Interviewer: A lone valine on a target strand shares backbone hydrogen bonds with two binder residues. It belongs to an OmpA-like domain-containing protein from Romboutsia, and the partner is a 93-residue minibinder.

Target: MGKIINQSIASDSYIRIEGHTDSVPMKGYFYKSNWDLSVMRASNVAQILINQAGIKGDKVSATGYGEFRPKADNSTDKGKSLNRRVDILIMNSKFNEVENNKK

Starting binder: MYISIKKLTGKYDEYGPVDQEVYISDDELSITAYFYKKGDKLLVYVEAFPNNYDYDNPDAIAPYFEMVLDGYDKNDSPEEIAREIFELFKLFV

Here is the predicted structure of the unmutated complex.
């Protein structure tokens, strides 16, 4: 499963995981804010990729953006449903060289 | 499991002309993978969503996912790529 994904993208590629929410304020017992929810969404995907899909942990980064990077119109139910999401970006080896040198 | 393959010419989006589209779904998950030729490589854009997302389950991750992958060889099979991506997303539902 994860082996084929690793073979189909360059084995030195990095995976960036970005969590997002719609604009509805998060209140309640699960999360204190849309920021927290967005980060936890990204973290959950990262953990599954590492623990279940065989992705190496040093190849993964996870970031939340809260409600502040919408892809669709938050004033509509359809737009909000598209904004409640996780984006997964597989970066090629040229971008991976830049990421490695940021240390 | 349902699979539909559509070869598109002339259709464009932010990644350029769409070469091929693969849709895969079962009772739990639906994905659409769009394939774009970039020289000797393929770029793949994927949209995925659980068909029965439970908004009351705190362990449910998200009702929608996108994925962008580059680096596939132009001769790689879009259907095989899409099937493996589908199985990967099954982990998230």
């Amino acid at each position: 499963m994860g082996k084929i994904i690793n073979q189909s993208i360059a084995s030195d590629s990095y995976i960036r995981i970005e969590g997002h929410t719609d604009s509805v304020p998060m209140k309640g017992y699960f999360y204190k804010s849309n920021w927290d929810l967005s980060v936890m969404r990204a973290s959950n995907v990262a953990q599954i990729l590492i623990n279940q899909a065989g992705i190496k942990g040093d190849k993964v980064s996870a970031t939340g953006y809260g409600e502040f990077r919408p892809k669709a119109d938050n004033s509509t139910d359809k737009g909000k449903s598209l904004n409640r999401r996780v984006d997964i970006l597989i970066m090629n080896s040229k971008f991976n060289e830049v990421e490695n040198n940021k240390k | 499991m349902y699979i539909s393959i559509k070869k598109l010419t002339g259709k464009y989006d932010e990644y350029g002309p769409v070469d091929q589209e693969v849709y895969i779904s079962d009772d739990e998950l639906s994905i659409t993978a769009y394939f774009y030729k970039k020289g000797d490589k393929l770029l793949v854009y994927v949209e995925a969503f659980p068909n029965n997302y439970d908004y009351d389950n705190p362990d449910a991750i998200a009702p929608y996912f996108e994925m962008v992958l580059d680096g596939y060889d132009k001769n790689d099979s879009p259907e095989e790529i899409a099937r493996e991506i589908f199985e990967l997303f099954k982990l998230f539902v």

How do they meet?

Designer: That valine is V86. The binder's fifth strand pairs with the target at V86, I88 and I90, while the binder's helix lies against target I4, I5, V45, I48 and L49. Every structure and effect here is predicted, and none is measured. Each trial makes replacements in the parent sequence, the best binder so far.

Interviewer: How would you describe the impact of V68K on binding?

Designer: Positive, the prediction says. Like the valine, this strand lysine rests against target L89 and keeps the backbone hydrogen bonds to target I88 and I90. Binder Y64 loses touch with target K71, and the contacts don't explain the gain. V68K joins the parent sequence.

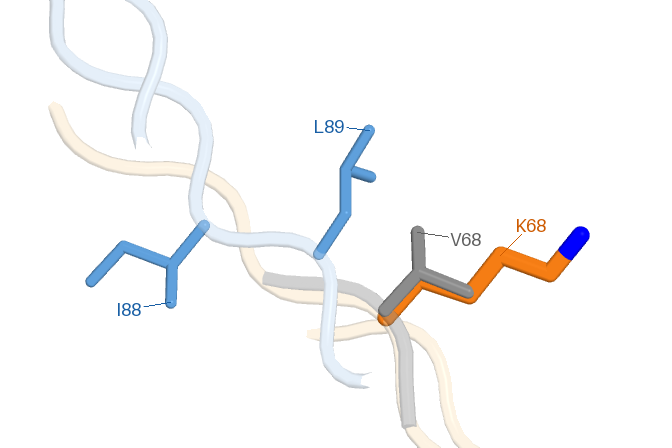
V68K beside target I88 and L89, with the old side chain gray, the new one orange and target residues blue. Each close-up shows one of several predicted models, with close polar atoms joined by dashes; a bond that most other predictions lack is treated as absent in the text.

Interviewer: Does Y45R+A62T+E84Q reduce affinity?

Designer: Yes, predicted affinity falls. The binder shifts, R45 finds no stable partner, and T62 gives up the alanine's loop contacts with target R41 and R85. Q84 in the helix adds target I5 to I4, but binder Y55 loses its hydrogen bond to target R84. No single replacement can be blamed.

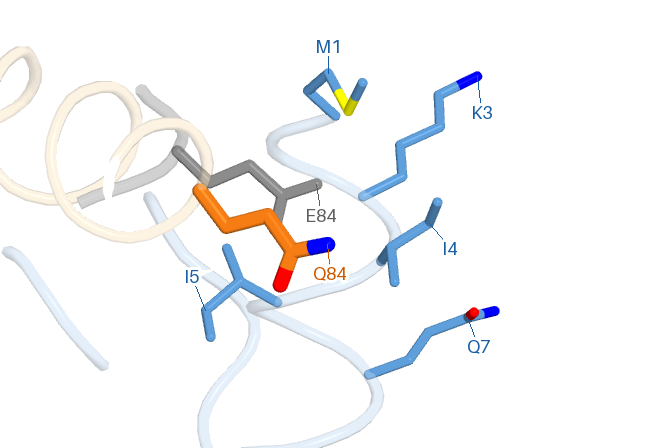
E84Q with target K3, I4, I5 and Q7.

Interviewer: Is binding lower or higher after L88W?

Designer: Much lower in the model. This helix leucine touches target M1, and tryptophan also reaches target I5, I9, L49 and I90, while binder Y55 again loses its hydrogen bond. The ring may be too bulky for the space, so more contact need not mean a better fit.

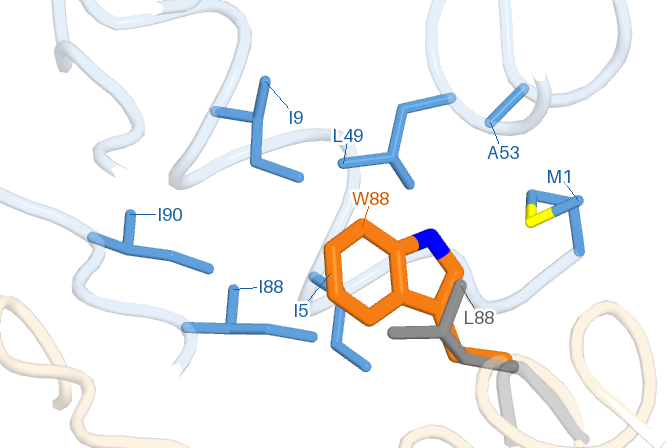
L88W among target M1, I5, I9, L49 and I90.

Interviewer: Does L69A tend to improve or spoil binding?

Designer: It is predicted to improve it. At this strand position alanine still touches target I90, as leucine does, although binder Y55's hydrogen bond drops out here too. Perhaps a smaller side chain lets the surfaces settle together, but the contacts don't show why. L69A is carried forward.

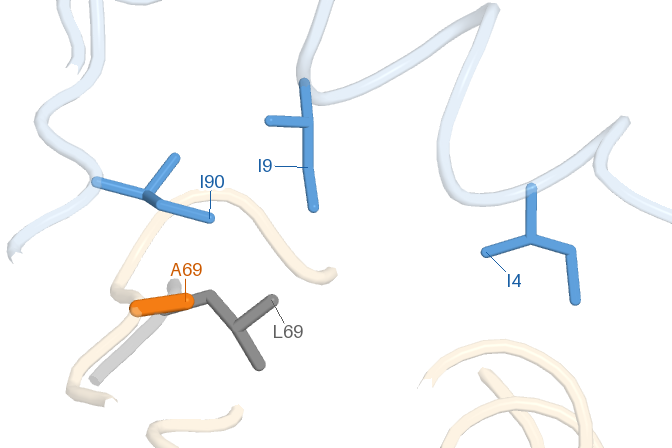
L69A near target I4, I9 and I90.

Interviewer: True or false: Y53F+P63Y+E87D binds less tightly than the parent sequence.

Designer: True, as modelled. The loop proline lies against target R84, whereas tyrosine sits against target V45 and V86 in a shifted complex. F53 picks up target S81 and D87 stays out of contact, but binder I61 loses its hold on target R41 and N44. The rearranged loop seems a poor trade.

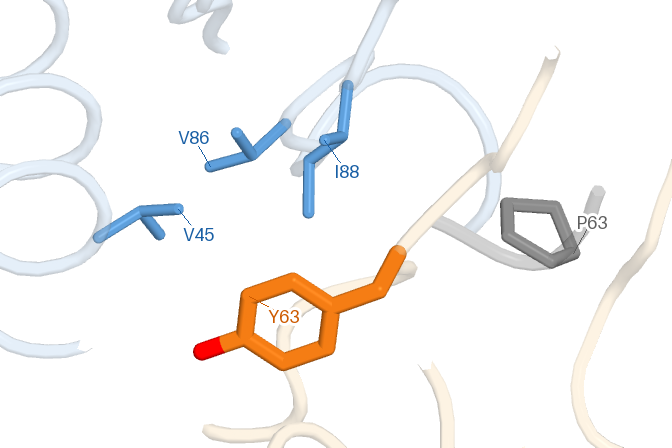
P63Y with target V45, V86 and I88, the old binder laid onto the new pose.

Interviewer: What impact does Y64A+M67I+L91E have?

Designer: A strongly negative one is predicted, and the binder can no longer be placed reliably. In the parent sequence, strand residue Y64 covers target L82 and R85, M67 meets target I88 and I90, and helix residue L91 meets target I48. Removing a ring, adding a branch and putting charge by a nonpolar surface could each contribute.

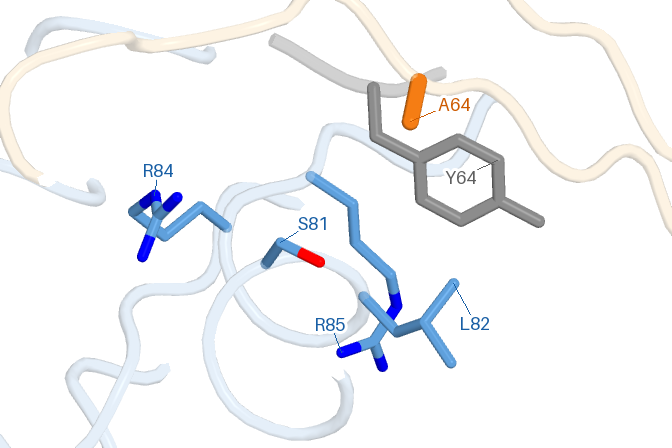
Y64A near target S81, L82, R84 and R85.

Interviewer: Does V18I+G71V+Y72F reduce affinity?

Designer: No, computed affinity rises. In the loop after the paired strand, glycine only grazes the target, while valine nestles against target S8, I90 and M91. Position 72 moves from target I4 and I9 to I4, I5 and S8, and binder I81 gains target I4. Position 18 stays out of contact. Better nonpolar coverage is a plausible reason, though no replacement is isolated. All three enter the parent sequence.

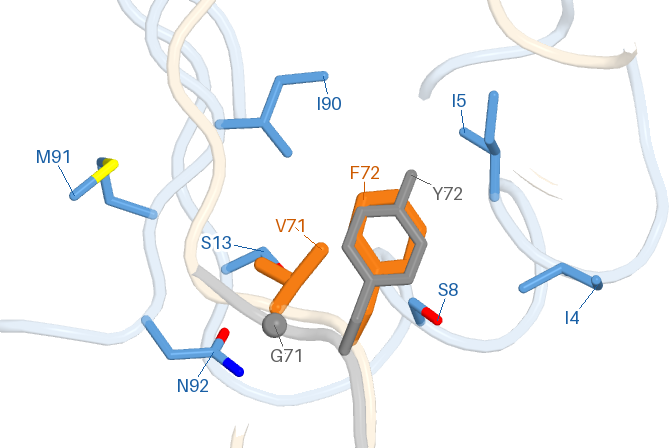
Y72F and G71V with target I4, I5, S8, I90 and M91.

Interviewer: Is binding lower or higher with F65L+E84D+L88R?

Designer: Far lower by prediction, with no trustworthy arrangement of the complex. In the parent sequence, E84 now hydrogen-bonds to the backbone of target K3, I4 and I5, at the start of a helix. Aspartate may be too short for that. Leucine also shrinks the side chain against target V86, and arginine brings charge toward target L49.

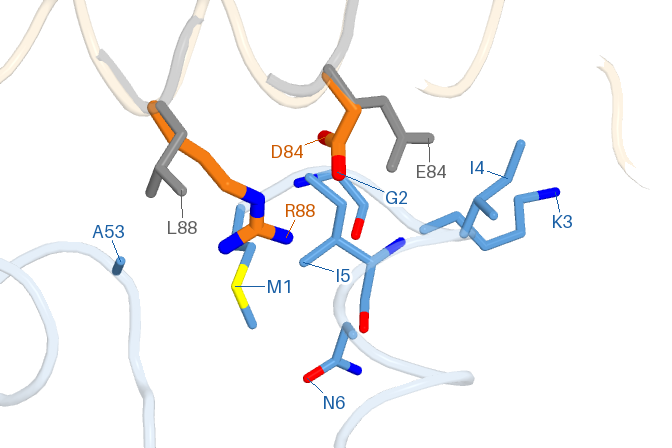
E84D and L88R near target G2, K3, I4 and I5, the variant laid onto the earlier design's pose.

Interviewer: Would Y53R+I61Q+E84N improve or spoil binding?

Designer: It is expected to spoil it. N84 still touches target I4 and I5 but makes none of glutamate's hydrogen bonds. In the loop, isoleucine lies against target R41, N44 and V45 and bonds to R41 through its backbone, whereas glutamine merely brushes R41. R53 has no lasting contact. Either weakened anchor could matter.

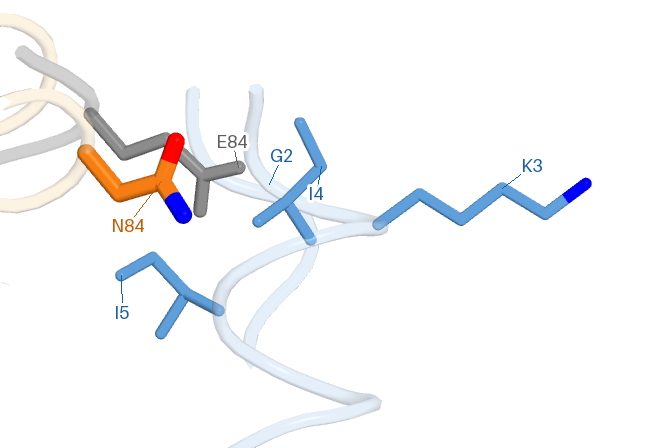
E84N beside target G2, K3, I4 and I5.

Interviewer: True or false: Y64R+K68E+I85Y binds less tightly than the parent sequence.

Designer: True, in the prediction. R64 keeps the tyrosine's contacts with target L82 and R85 but brings positive charge near target K71. E68 loses the backbone bond to target I90, as does binder D70, so the pairing appears to fray at that end. Y85 in the helix gains firmer contact with target I5, evidently without compensating.

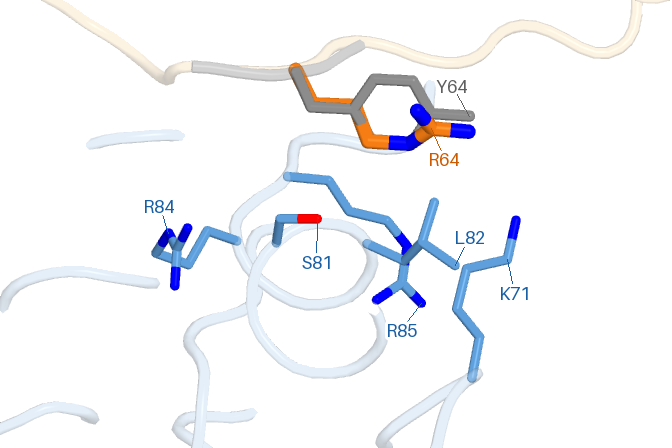
Y64R with target K71, L82, R84 and R85.

Interviewer: How would you describe the impact of F92G?

Designer: Negative, as computed. This helix phenylalanine spans target V45, I48, L49 and I88, and glycine only skims I48. Binder Y64 and D70 gain hydrogen bonds elsewhere, but these apparently cannot make up for uncovering that hydrophobic patch.

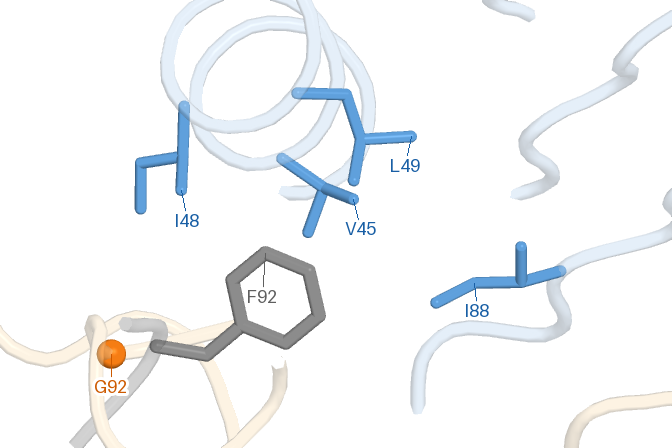
F92G facing target V45, I48, L49 and I88.

Interviewer: Does E66D+I81K+F89W reduce affinity?

Designer: Yes, predicted affinity drops sharply. D66 keeps the strand's backbone bonds and the salt bridge to target K71, but now presses against target D87, a like charge. K81 loses the isoleucine's contact with target I4, while W89 meets target I88 just as phenylalanine does. Binder A69, V71 and F72 each lose a contact too, suggesting that the whole corner loosens.

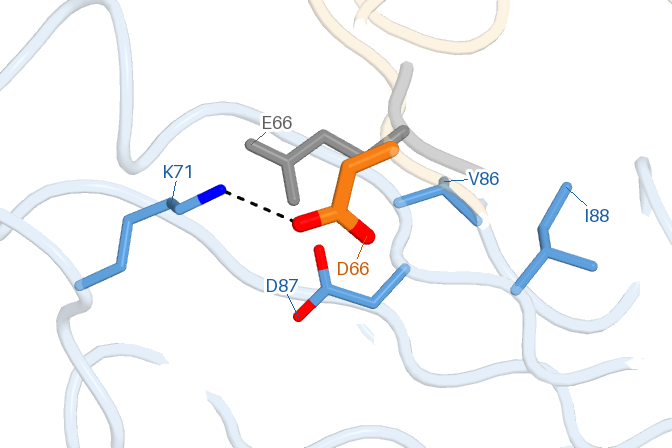
E66D with target K71, V86, D87 and I88.

Interviewer: Is binding lower or higher after P63N+Y64R+L88A?

Designer: Lower in the model. N63 adds hydrogen bonds to target S81 and R84, and R64 retains the tyrosine's contacts while adding a backbone bond to target R84. However, A88 touches target M1 in place of L49, and binder A62 leaves target R41. The new polar bonds may not repay the lost packing.

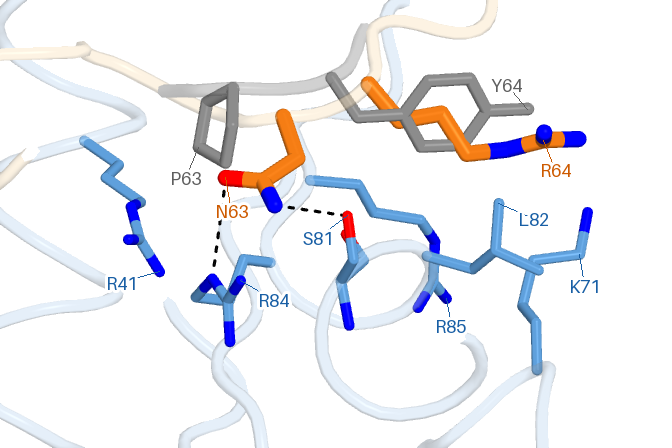
Y64R and P63N with target S81, L82, R84 and R85.

Interviewer: Does F65D+M67V+F72M tend to improve or spoil binding?

Designer: It is predicted to spoil it badly, leaving the binder's position uncertain. The parent sequence sets F65 against target V86, M67 against target I88 and I90, and F72 against target I4, I5 and S8. A charge amid this nonpolar surface is a natural suspect, but the shorter valine and the lost ring at 72 could also hurt.

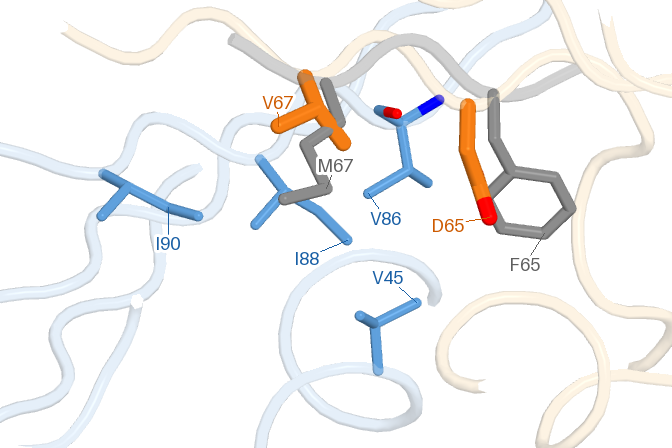
F65D and M67V near target V45, V86, I88 and I90.

Interviewer: True or false: E84M binds less tightly than the parent sequence.

Designer: True, by the prediction, and here position 84 changes alone. Methionine touches target I4 and I5 but loses the backbone hydrogen bonds, and binder A69, V71 and F72 also shed contacts. The first turn of a helix has unpaired amide groups and a partial positive charge, so glutamate probably serves as a cap that methionine cannot supply.

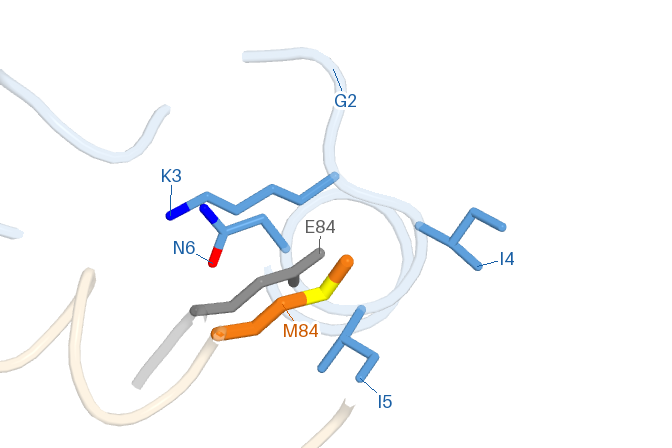
E84M beside target G2, K3, I4 and I5.

Interviewer: What is the impact of I61V+E80R+E84G?

Designer: Negative, as modelled. G84 loses the cap and scarcely reaches target I5. V61 only grazes target R41, N44, V45 and I48, without the backbone bond to R41, and R80 gives up a faint contact with target I4. The result fits the capping explanation, though the loop may share the blame.

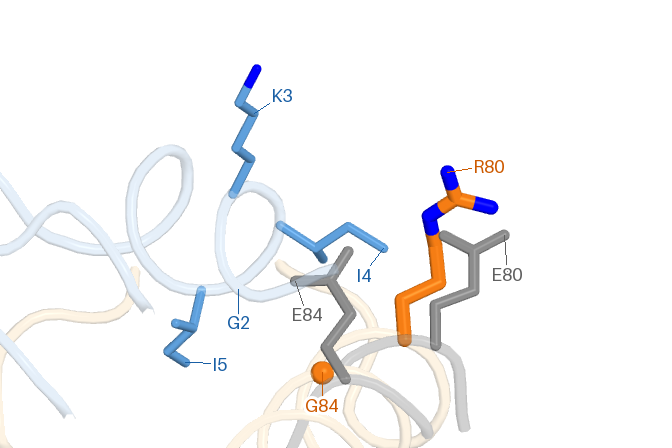
E84G and E80R near target G2, K3, I4 and I5.

Interviewer: Does P58A reduce affinity?

Designer: No, predicted affinity holds about steady. Alanine touches target F30 just as this loop proline does, so the proline ring seems dispensable. The parent sequence keeps P58.

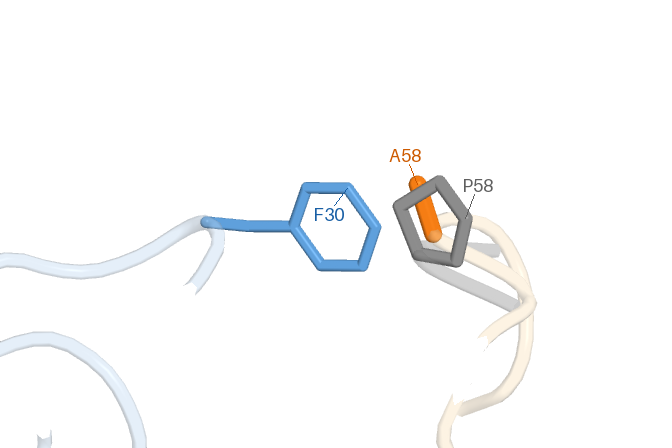
P58A next to target F30.

Interviewer: Is binding lower or higher after D70N?

Designer: Neither, the prediction is essentially the same. Like aspartate, this loop asparagine pairs its backbone with target I90, touches target M91 and hydrogen-bonds to the backbone of target N92. The charge appears unnecessary, and D70 stays.

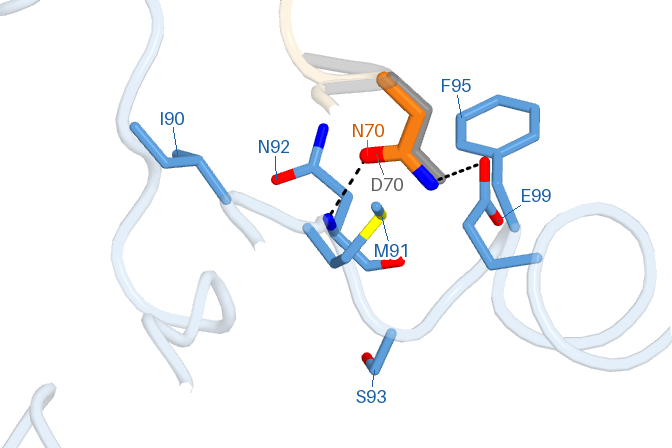
D70N with target I90, M91 and N92.

Interviewer: Which design comes out best overall?

Designer: The one carrying V18I+V68K+L69A+G71V+Y72F. It is predicted to bind far better than the starting binder, and its interface is modelled with confidence.

Final binder: MYISIKKLTGKYDEYGPIDQEVYISDDELSITAYFYKKGDKLLVYVEAFPNNYDYDNPDAIAPYFEMKADVFDKNDSPEEIAREIFELFKLFV

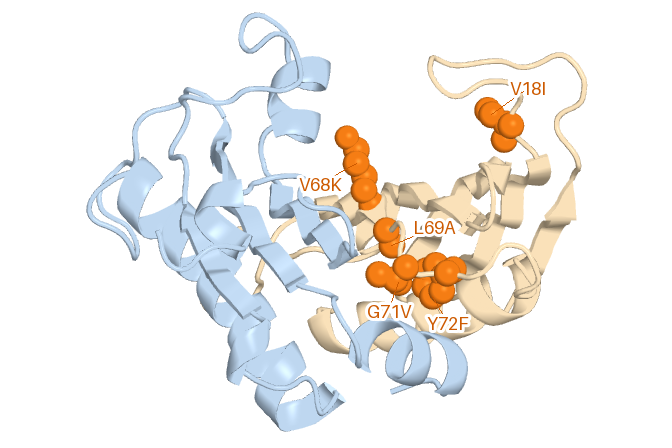
The final complex, with the target pale blue, the binder pale orange and side chains that differ from the start as orange spheres.

Interviewer: What does this target want from a binder?

Designer: The predictions favor a strand paired with target V86, I88 and I90 through binder Y64, E66 and K68, continuing into D70. Along it, they favor nonpolar F65 and M67, a glutamate at 66 reaching target K71, lysine over valine at 68, and alanine over leucine at 69. In the flanking loops, I61 holds target R41, N44 and V45, while V71 and F72 cover the surface around target I4, S8 and I90.

On the binder's helix, they favor a glutamate at 84 to cap target K3, I4 and I5, a large hydrophobic side chain at 92 over target V45, I48 and L49, and leucine at 88. Positions 58 and 70 tolerate the mild replacements tried.

The clearest things to avoid are tryptophan at 88, glycine at 92 and methionine at 84. Charged side chains at 65, 81, 88 or 91 also look risky, although they appear only in combination with other replacements.